Scientist: The target is an acyl carrier protein from Actinomycetes: MAHMTVDDVRRILVECAGVDDSIDITGDISDRPFDELGYDSLALMESAAQIKQEFGVVVPDDELVEVETPRALIDLVNGLVTEAAAA

The starting design is an antibody Fv: VH: QVQLVQSGAEVKKPGASVKVSCKASGYIFTVLSLHWVRQAPGQGLEWMGRIQPSDGSTKYAPRLQDRVTMTRDTSTSTVYMELSSLRSEDTAVYYCARLKSGDPSGLAVWGQGTTVTVSS VL: DVVMTQSPLSLPVTLGQPASISCKSSQSVTLGNGITFLNWFQQRPGQSPRRLIYKGSNRASGVPDRFSGSGSGTDFTLKISRVEAEDVGVYYCMQSLQSPKTFGQGTRLEIK

In silico complex, binder last:
């Protein structure tokens, strides 16, 4: 399974939840809080099905609700991918 | 199978600190959060905080945030909870737990508990 | 903090009879997509808690089907269709949507 990148996070959120034209989400957004990027916990929950489809992992809702930055999401997803591969 | 094994009982005096360990086994020490929950004698459950083992990030209950520190050692698959400036009301059983929702099994895993007694 | 209020706090029940425990939250613990962050735990005497119900109504693996959870938003119920001797213990609801995660006060179930 491919590991998630910050480009994947941007693309998935735009596809699943859209983008606010007034907010610049280009470049390295890894440490920018999702709420500054215009995304809330609901947007992350709506992205979970796409993450399962592309990366083959089920992200627990209890973990997703606490994710604050793209880096945190990437670390969570990639940790799950690594765990699944080790199984 | 997944297990969380905690360190043994502790007796402390007021003003001291205690550090309780929780070793995970039976799975890859994972990015999933580990939570600490305590229970005073005859009382209910109180959530203390959680740690993400992958990066060490923490969130603490506001009531305790000035006195609690959670850390992890990925090489030993162990998390630690340290509570400082102990008072008699900190006497409790301290649990570590892996709490999940959305998982098809629905299982949470709790450690066996660590009794901490604070007495003068 | 989201306050979780359980009732009753003490629940004596005759073996074989149903039991019902209420849990109310001070704020909704159901997101706009319908996902409910409400858990029920059972703690038998001298044991660590175990999860019975997650997401408001989903039974955890290995939990007998006499246990069921229902509700959404702020009002939740745990039901035991026929109480057995092994069901003695304290039952806690917990919300996991917001930090700090919070528990109800507990409901002590006893056989009368």
């Amino acid at each position: 399974m491919a590991h998630m990148t910050v480009d994947d996070v941007r693309r998935i959120l735009v596809e699943c939840a859209g983008v606010d034209d007034s907010i610049d989400i280009t470049g390295d957004i890894s440490d920018r809080p999702f709420d500054e990027l215009g995304y809330d916990s609901l947007a992350l929950m709506e992205s979970a099905a796409q993450i399962k489809q592309e990366f083959g992992v089920v992200v627990p809702d209890d973990e997703l609700v606490e994710v604050e930055t793209p880096r945190a999401l990437i670390d969570l997803v990639n940790g799950l991918v690594t765990e699944a591969a080790a199984a | 199978q997944v297990q969380l094994v905690q360190s043994g009982a502790e007796v402390k005096k007021p003003g001291a600190s205690v550090k309780v360990s929780c070793k995970a086994s039976g799975y890859i020490f994972t990015v999933l959060s580990l939570h600490w929950v305590r229970q005073a004698p005859g009382q209910g459950l109180e959530w203390m905080g959680r740690i993400q083992p992958s990066d060490g990030s923490t969130k603490y209950a506001p009531r305790l945030q000035d006195r609690v520190t959670m850390t992890r050692d990925t090489s030993t698959s162990t998390v630690y909870m340290e509570l400082s400036s102990l008072r008699s009301e900190d006497t409790a059983v301290y649990y570590c737990a892996r709490l999940k929702s959305g998982d098809p099994s629905g299982l949470a895993v709790w450690g066996q508990g660590t009794t901490v007694t604070v007495s003068s | 903090d989201v306050v979780m209020t359980q009732s009753p706090l003490s629940l004596p029940v005759t073996l074989g009879q149903p039991a019902s425990i209420s849990c109310k939250s001070s704020q909704s613990v159901t997101l706009g997509n319908g996902i409910t962050f409400l858990n029920w735990f059972q703690q038998r005497p001298g044991q660590s808690p175990r999860r019975l119900i997650y997401k408001g109504s989903n039974r955890a693996s290995g939990v007998p089907d006499r246990f069921s959870g229902s509700g959404s938003g702020t009002d939740f119920t745990l039901k035991i269709s026929r109480v057995e001797a092994e069901d003695v213990g304290v039952y806690y609801c917990m919300q996991s949507l917001q930090s700090p995660k919070t528990f109800g006060q507990g409901t002590r179930l006893e056989i009368k």

How does it sit on the target?

Colleague: The structures and outcomes here are all computational estimates, not measurements. Numbering is sequential along each chain, and residues without a VH or VL label are the target's.

The Fv covers an acidic stretch. VL K55 forms a salt bridge with D61, VH R50 and VL K101 with E66, and VH K59 with E68. VL S96 hydrogen-bonds to D62, and VH S33 to E63. On the flanks, CDR-L1 rests against L42 and M45, and CDR-H1 against G79, L80 and E83. This design is our reference until a mutation beats it.

Scientist: The first round is VL L97->M, in CDR-L3, where leucine only grazes V65. What happens?

Colleague: Predicted binding is unchanged. Methionine grazes V65 too, so one flexible nonpolar side chain seems to stand in for another.

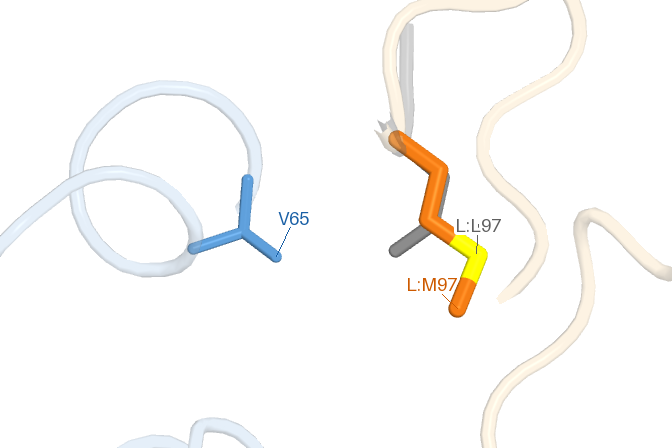
VL L97->M beside target V65, with the old side chain gray, the new one orange and the target blue. These views use one predicted model apiece and draw its polar contacts as dashes; the text counts only contacts that most of the models share.

Scientist: And VL L97->Y, at the same spot by V65?

Colleague: It is far inferior by the score. The complex cannot be modelled reliably, so I can only suspect that the rigid ring lacks room.

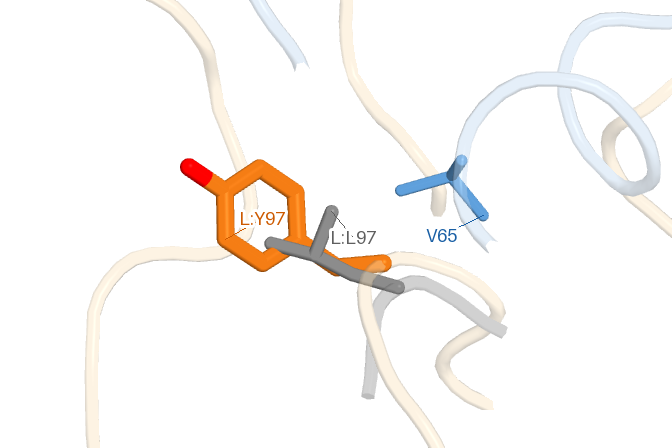
VL L97->Y, overlaid on the reference pose, near target V65.

Scientist: VL I35, in CDR-L1, lies against D61. What about VL I35->F?

Colleague: It comes out level in silico. The ring leans on M45 instead, apparently trading one contact for another of similar worth.

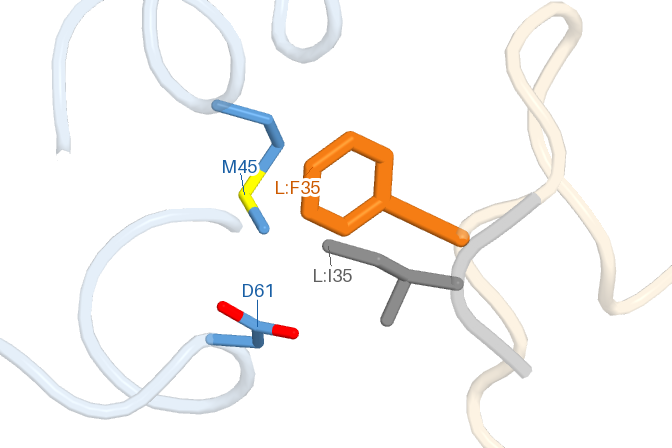
VL I35->F with target M45 and D61.

Scientist: VH K59->N changes the CDR-H2 lysine paired with E68. How does it fare?

Colleague: It is predicted to diminish binding greatly, and no dependable pose emerges. Asparagine is short and neutral, so losing the salt bridge is the likely cause.

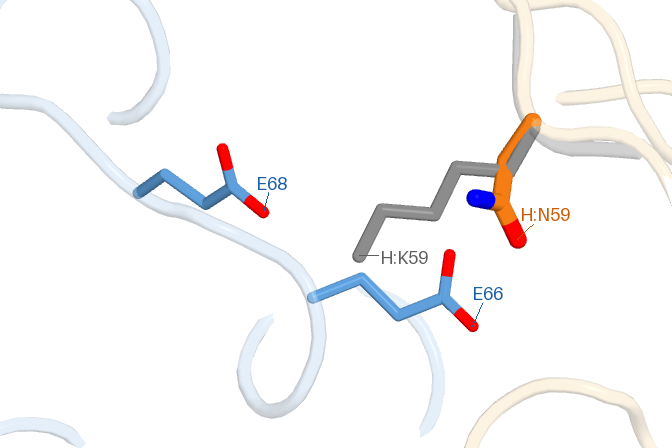
VH K59->N, overlaid on the reference pose, with target E66 and E68.

Scientist: In CDR-H1, VH I28 rests on E83. What does VH I28->N do?

Colleague: The mutation is computed to be neutral. Asparagine still touches E83 and adds a backbone hydrogen bond with it, suggesting that this contact needn't be hydrophobic.

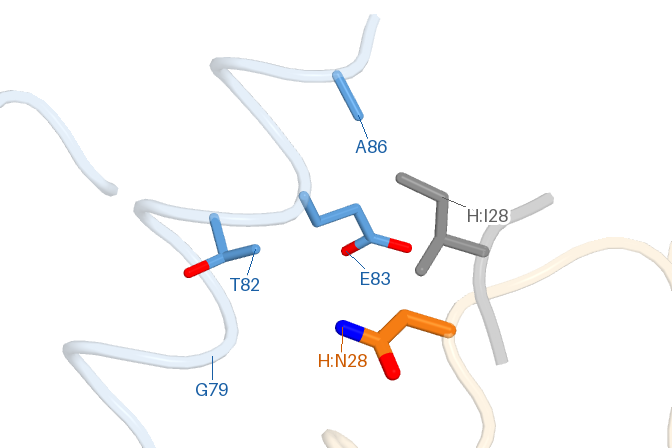
VH I28->N with target G79, T82, E83 and A86.

Scientist: In the same loop, VH S33 hydrogen-bonds to E63 through both backbone and side chain. What about VH S33->R?

Colleague: It underperforms in silico. Its placement is uncertain, but arginine may be too long for a spot where a small hydroxyl meets E63, despite the complementary charge.

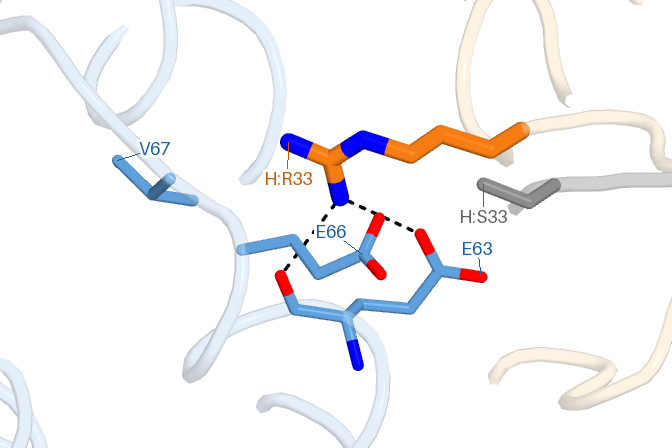
VH S33->R with target E63, E66 and V67.

Scientist: VH K100, in CDR-H3, just brushes D62. What comes of VH K100->L?

Colleague: Predicted binding is improved, and this becomes the reference. Leucine settles against D62. The lysine may have paid a price for shedding water without forming a salt bridge in return.

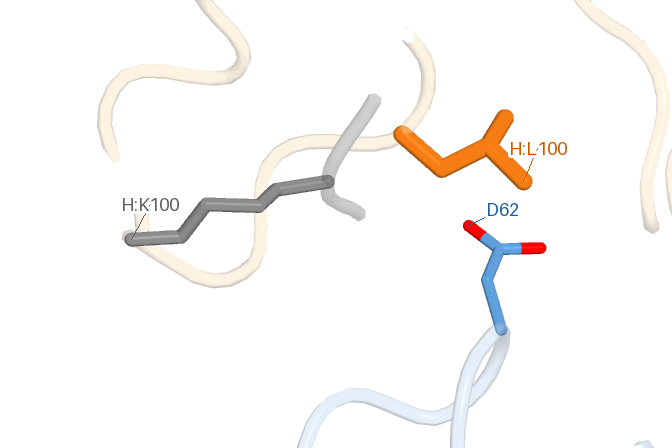
VH K100->L beside target D62.

Scientist: What about VL G32->D, where the CDR-L1 glycine hardly reaches L42?

Colleague: The score shows no real difference, so glycine stays. Aspartate is just as marginal to L42, and its charge probably remains in solvent.

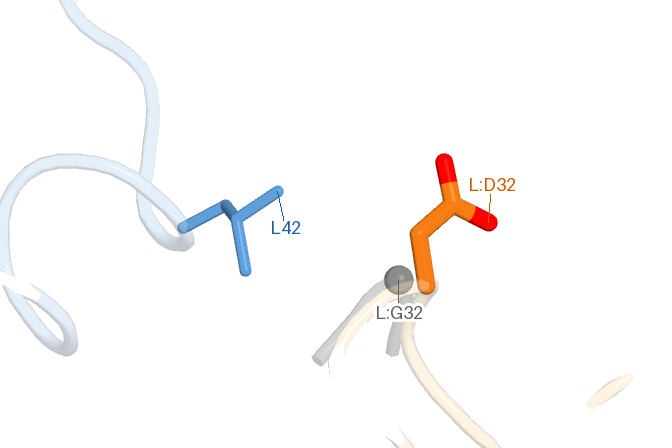
VL G32->D near target L42.

Scientist: VH L100 now sits against D62. How does VH L100->N compare?

Colleague: It ties in silico, and leucine is retained. Asparagine contacts D62 and E63 and hydrogen-bonds to the latter. Since a polar residue does as well, the earlier gain plausibly came from replacing lysine with something shorter and uncharged, rather than from hydrophobicity.

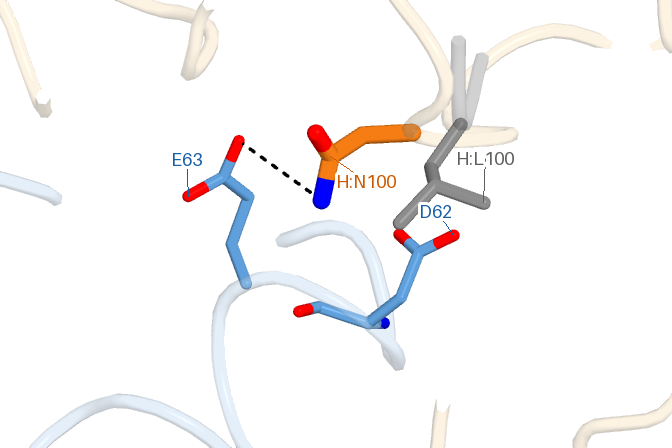
VH L100->N with target D62 and E63.

Scientist: In the reference, VL F37 of CDR-L1 touches M45, D61, D62 and V65. What does VL F37->Y give?

Colleague: It is computed to be unfavorable. Tyrosine keeps the other contacts but loses M45, and VL L31 shifts from M45 to L42. VH L32 loses P60 and VH K59 loses a salt bridge to E66, while VH I28 gains T82 and VH L100 gains E66. The added hydroxyl may fit poorly here and nudge the whole interface.

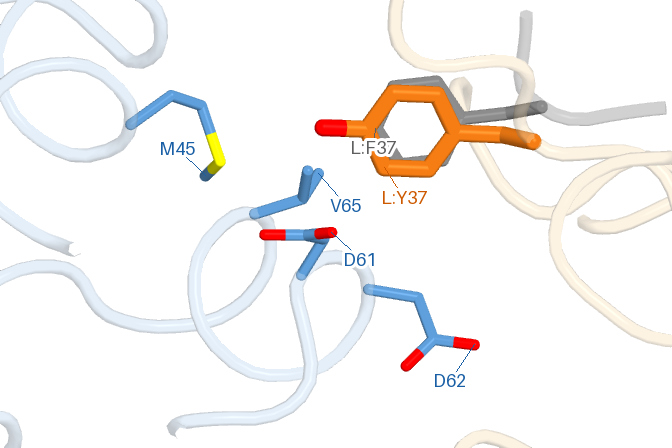
VL F37->Y among target M45, D61, D62 and V65.

Scientist: VH L107, in CDR-H3, has no consistent target contact. And VH L107->M?

Colleague: Predicted binding stays about the same, so the reference stands. Methionine doesn't engage the target either, and a new contact between VL L31 and L42 makes no evident difference.

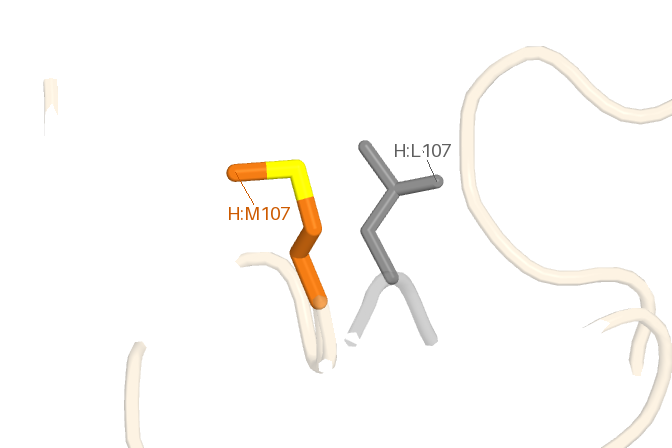
VH L107->M, with no target residue near enough to show.

Scientist: This round is VH S33->E, back at the serine bonded to E63. What is the result?

Colleague: It is inferior by the score. The backbone hydrogen bond survives, but glutamate presses against E63 and E66, and VH L32 loses P60. Like charges probably repel. Since arginine also fared poorly, size or the missing hydroxyl may matter as well.

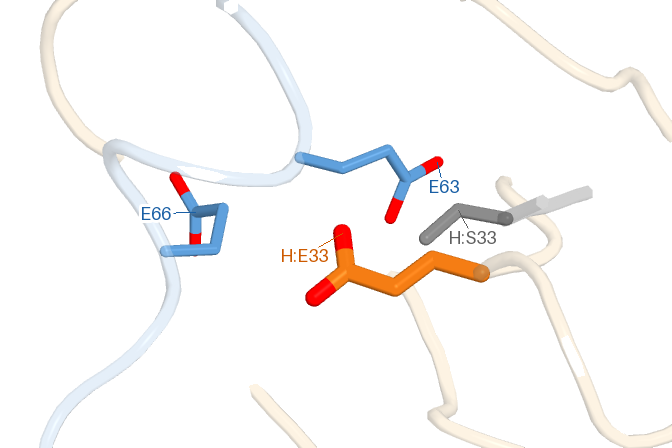
VH S33->E with target E63 and E66.

Scientist: VH Q52, in CDR-H2, lightly touches E63 and L76. What about VH Q52->R?

Colleague: It is predicted to boost binding and joins VH L100 in the reference. Arginine forms a salt bridge with E63 and a hydrogen bond to the backbone of E66. VH L32 gains L80, VH L100 gains E63 and VH S101 hydrogen-bonds to D62, although VH K59 gives up its bridge to E66. The long cationic side chain seems to reach partners that glutamine cannot hold.

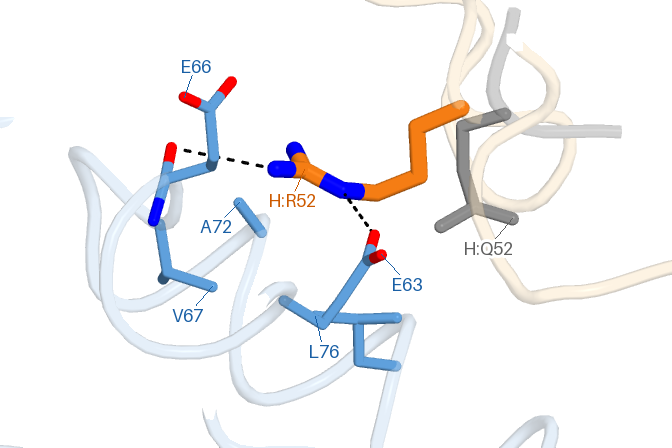
VH Q52->R with target E63, E66, V67, A72 and L76.

Scientist: Its neighbor VH P53 makes no lasting contact with the target. How does VH P53->V do?

Colleague: It outperforms the reference in silico and is carried forward. Valine makes no lasting contact either, so the effect looks indirect. VH S54 now meets L76, and VH V31 leaves L76 and gains a backbone hydrogen bond to E83, while VH L100 loses E63. Removing proline's constraint may let the loop settle differently.

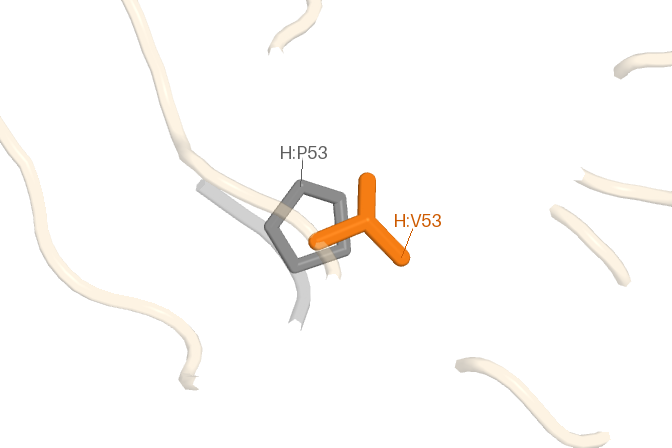
VH P53->V, with no target residue in drawing range.

Scientist: VH R52 holds E63 and the E66 backbone. What happens with VH R52->D?

Colleague: Predicted binding is sharply reduced. Both interactions vanish, and aspartate puts a negative charge beside E63. VH S54 loses L76 and VL I35 loses M45, though VH R50 gains packing against E66. The order of arginine, then glutamine, then aspartate suggests that charge matters here.

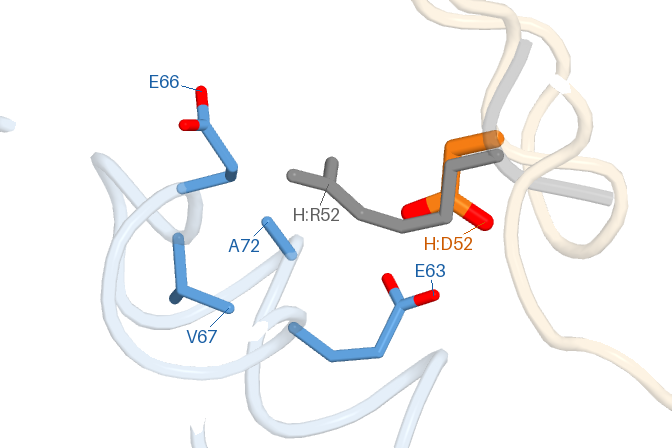
VH R52->D with target E63, E66, V67 and A72.

Scientist: Which design ranks highest overall?

Colleague: The one with VH Q52->R/P53->V/K100->L. It is far superior to the start by the score, and its interface is confidently predicted.

Its sequence is: VH: QVQLVQSGAEVKKPGASVKVSCKASGYIFTVLSLHWVRQAPGQGLEWMGRIRVSDGSTKYAPRLQDRVTMTRDTSTSTVYMELSSLRSEDTAVYYCARLLSGDPSGLAVWGQGTTVTVSS VL: DVVMTQSPLSLPVTLGQPASISCKSSQSVTLGNGITFLNWFQQRPGQSPRRLIYKGSNRASGVPDRFSGSGSGTDFTLKISRVEAEDVGVYYCMQSLQSPKTFGQGTRLEIK

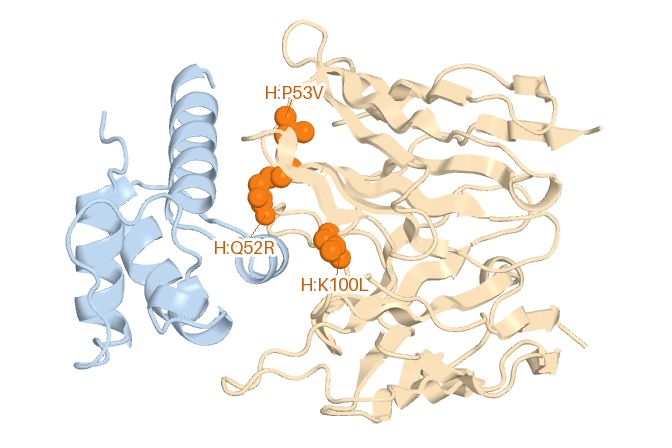
The final complex, target pale blue and binder pale orange, with VH Q52->R/P53->V/K100->L as orange spheres.

Scientist: So what does this target want from a binder?

Colleague: The predictions favor positive side chains placed where they can pair with its acids, notably VH R52 with E63 and VH K59 with E68. VH R50 and VL K101 at E66, and VL K55 at D61, fit that pattern, though no round tests them.

Charge alone is not enough. The predictions prefer a small hydrogen-bonding serine at VH 33, uncharged leucine or asparagine at VH 100, phenylalanine at VL 37 against M45 and V65, and valine over proline at VH 53. VH 28, VH 107, VL 32 and VL 35 tolerate the mutations tried.

They argue against acidic residues facing E63, a long charged side chain at VH 33, giving up the lysine at VH 59, and tyrosine at VL 37 or VL 97.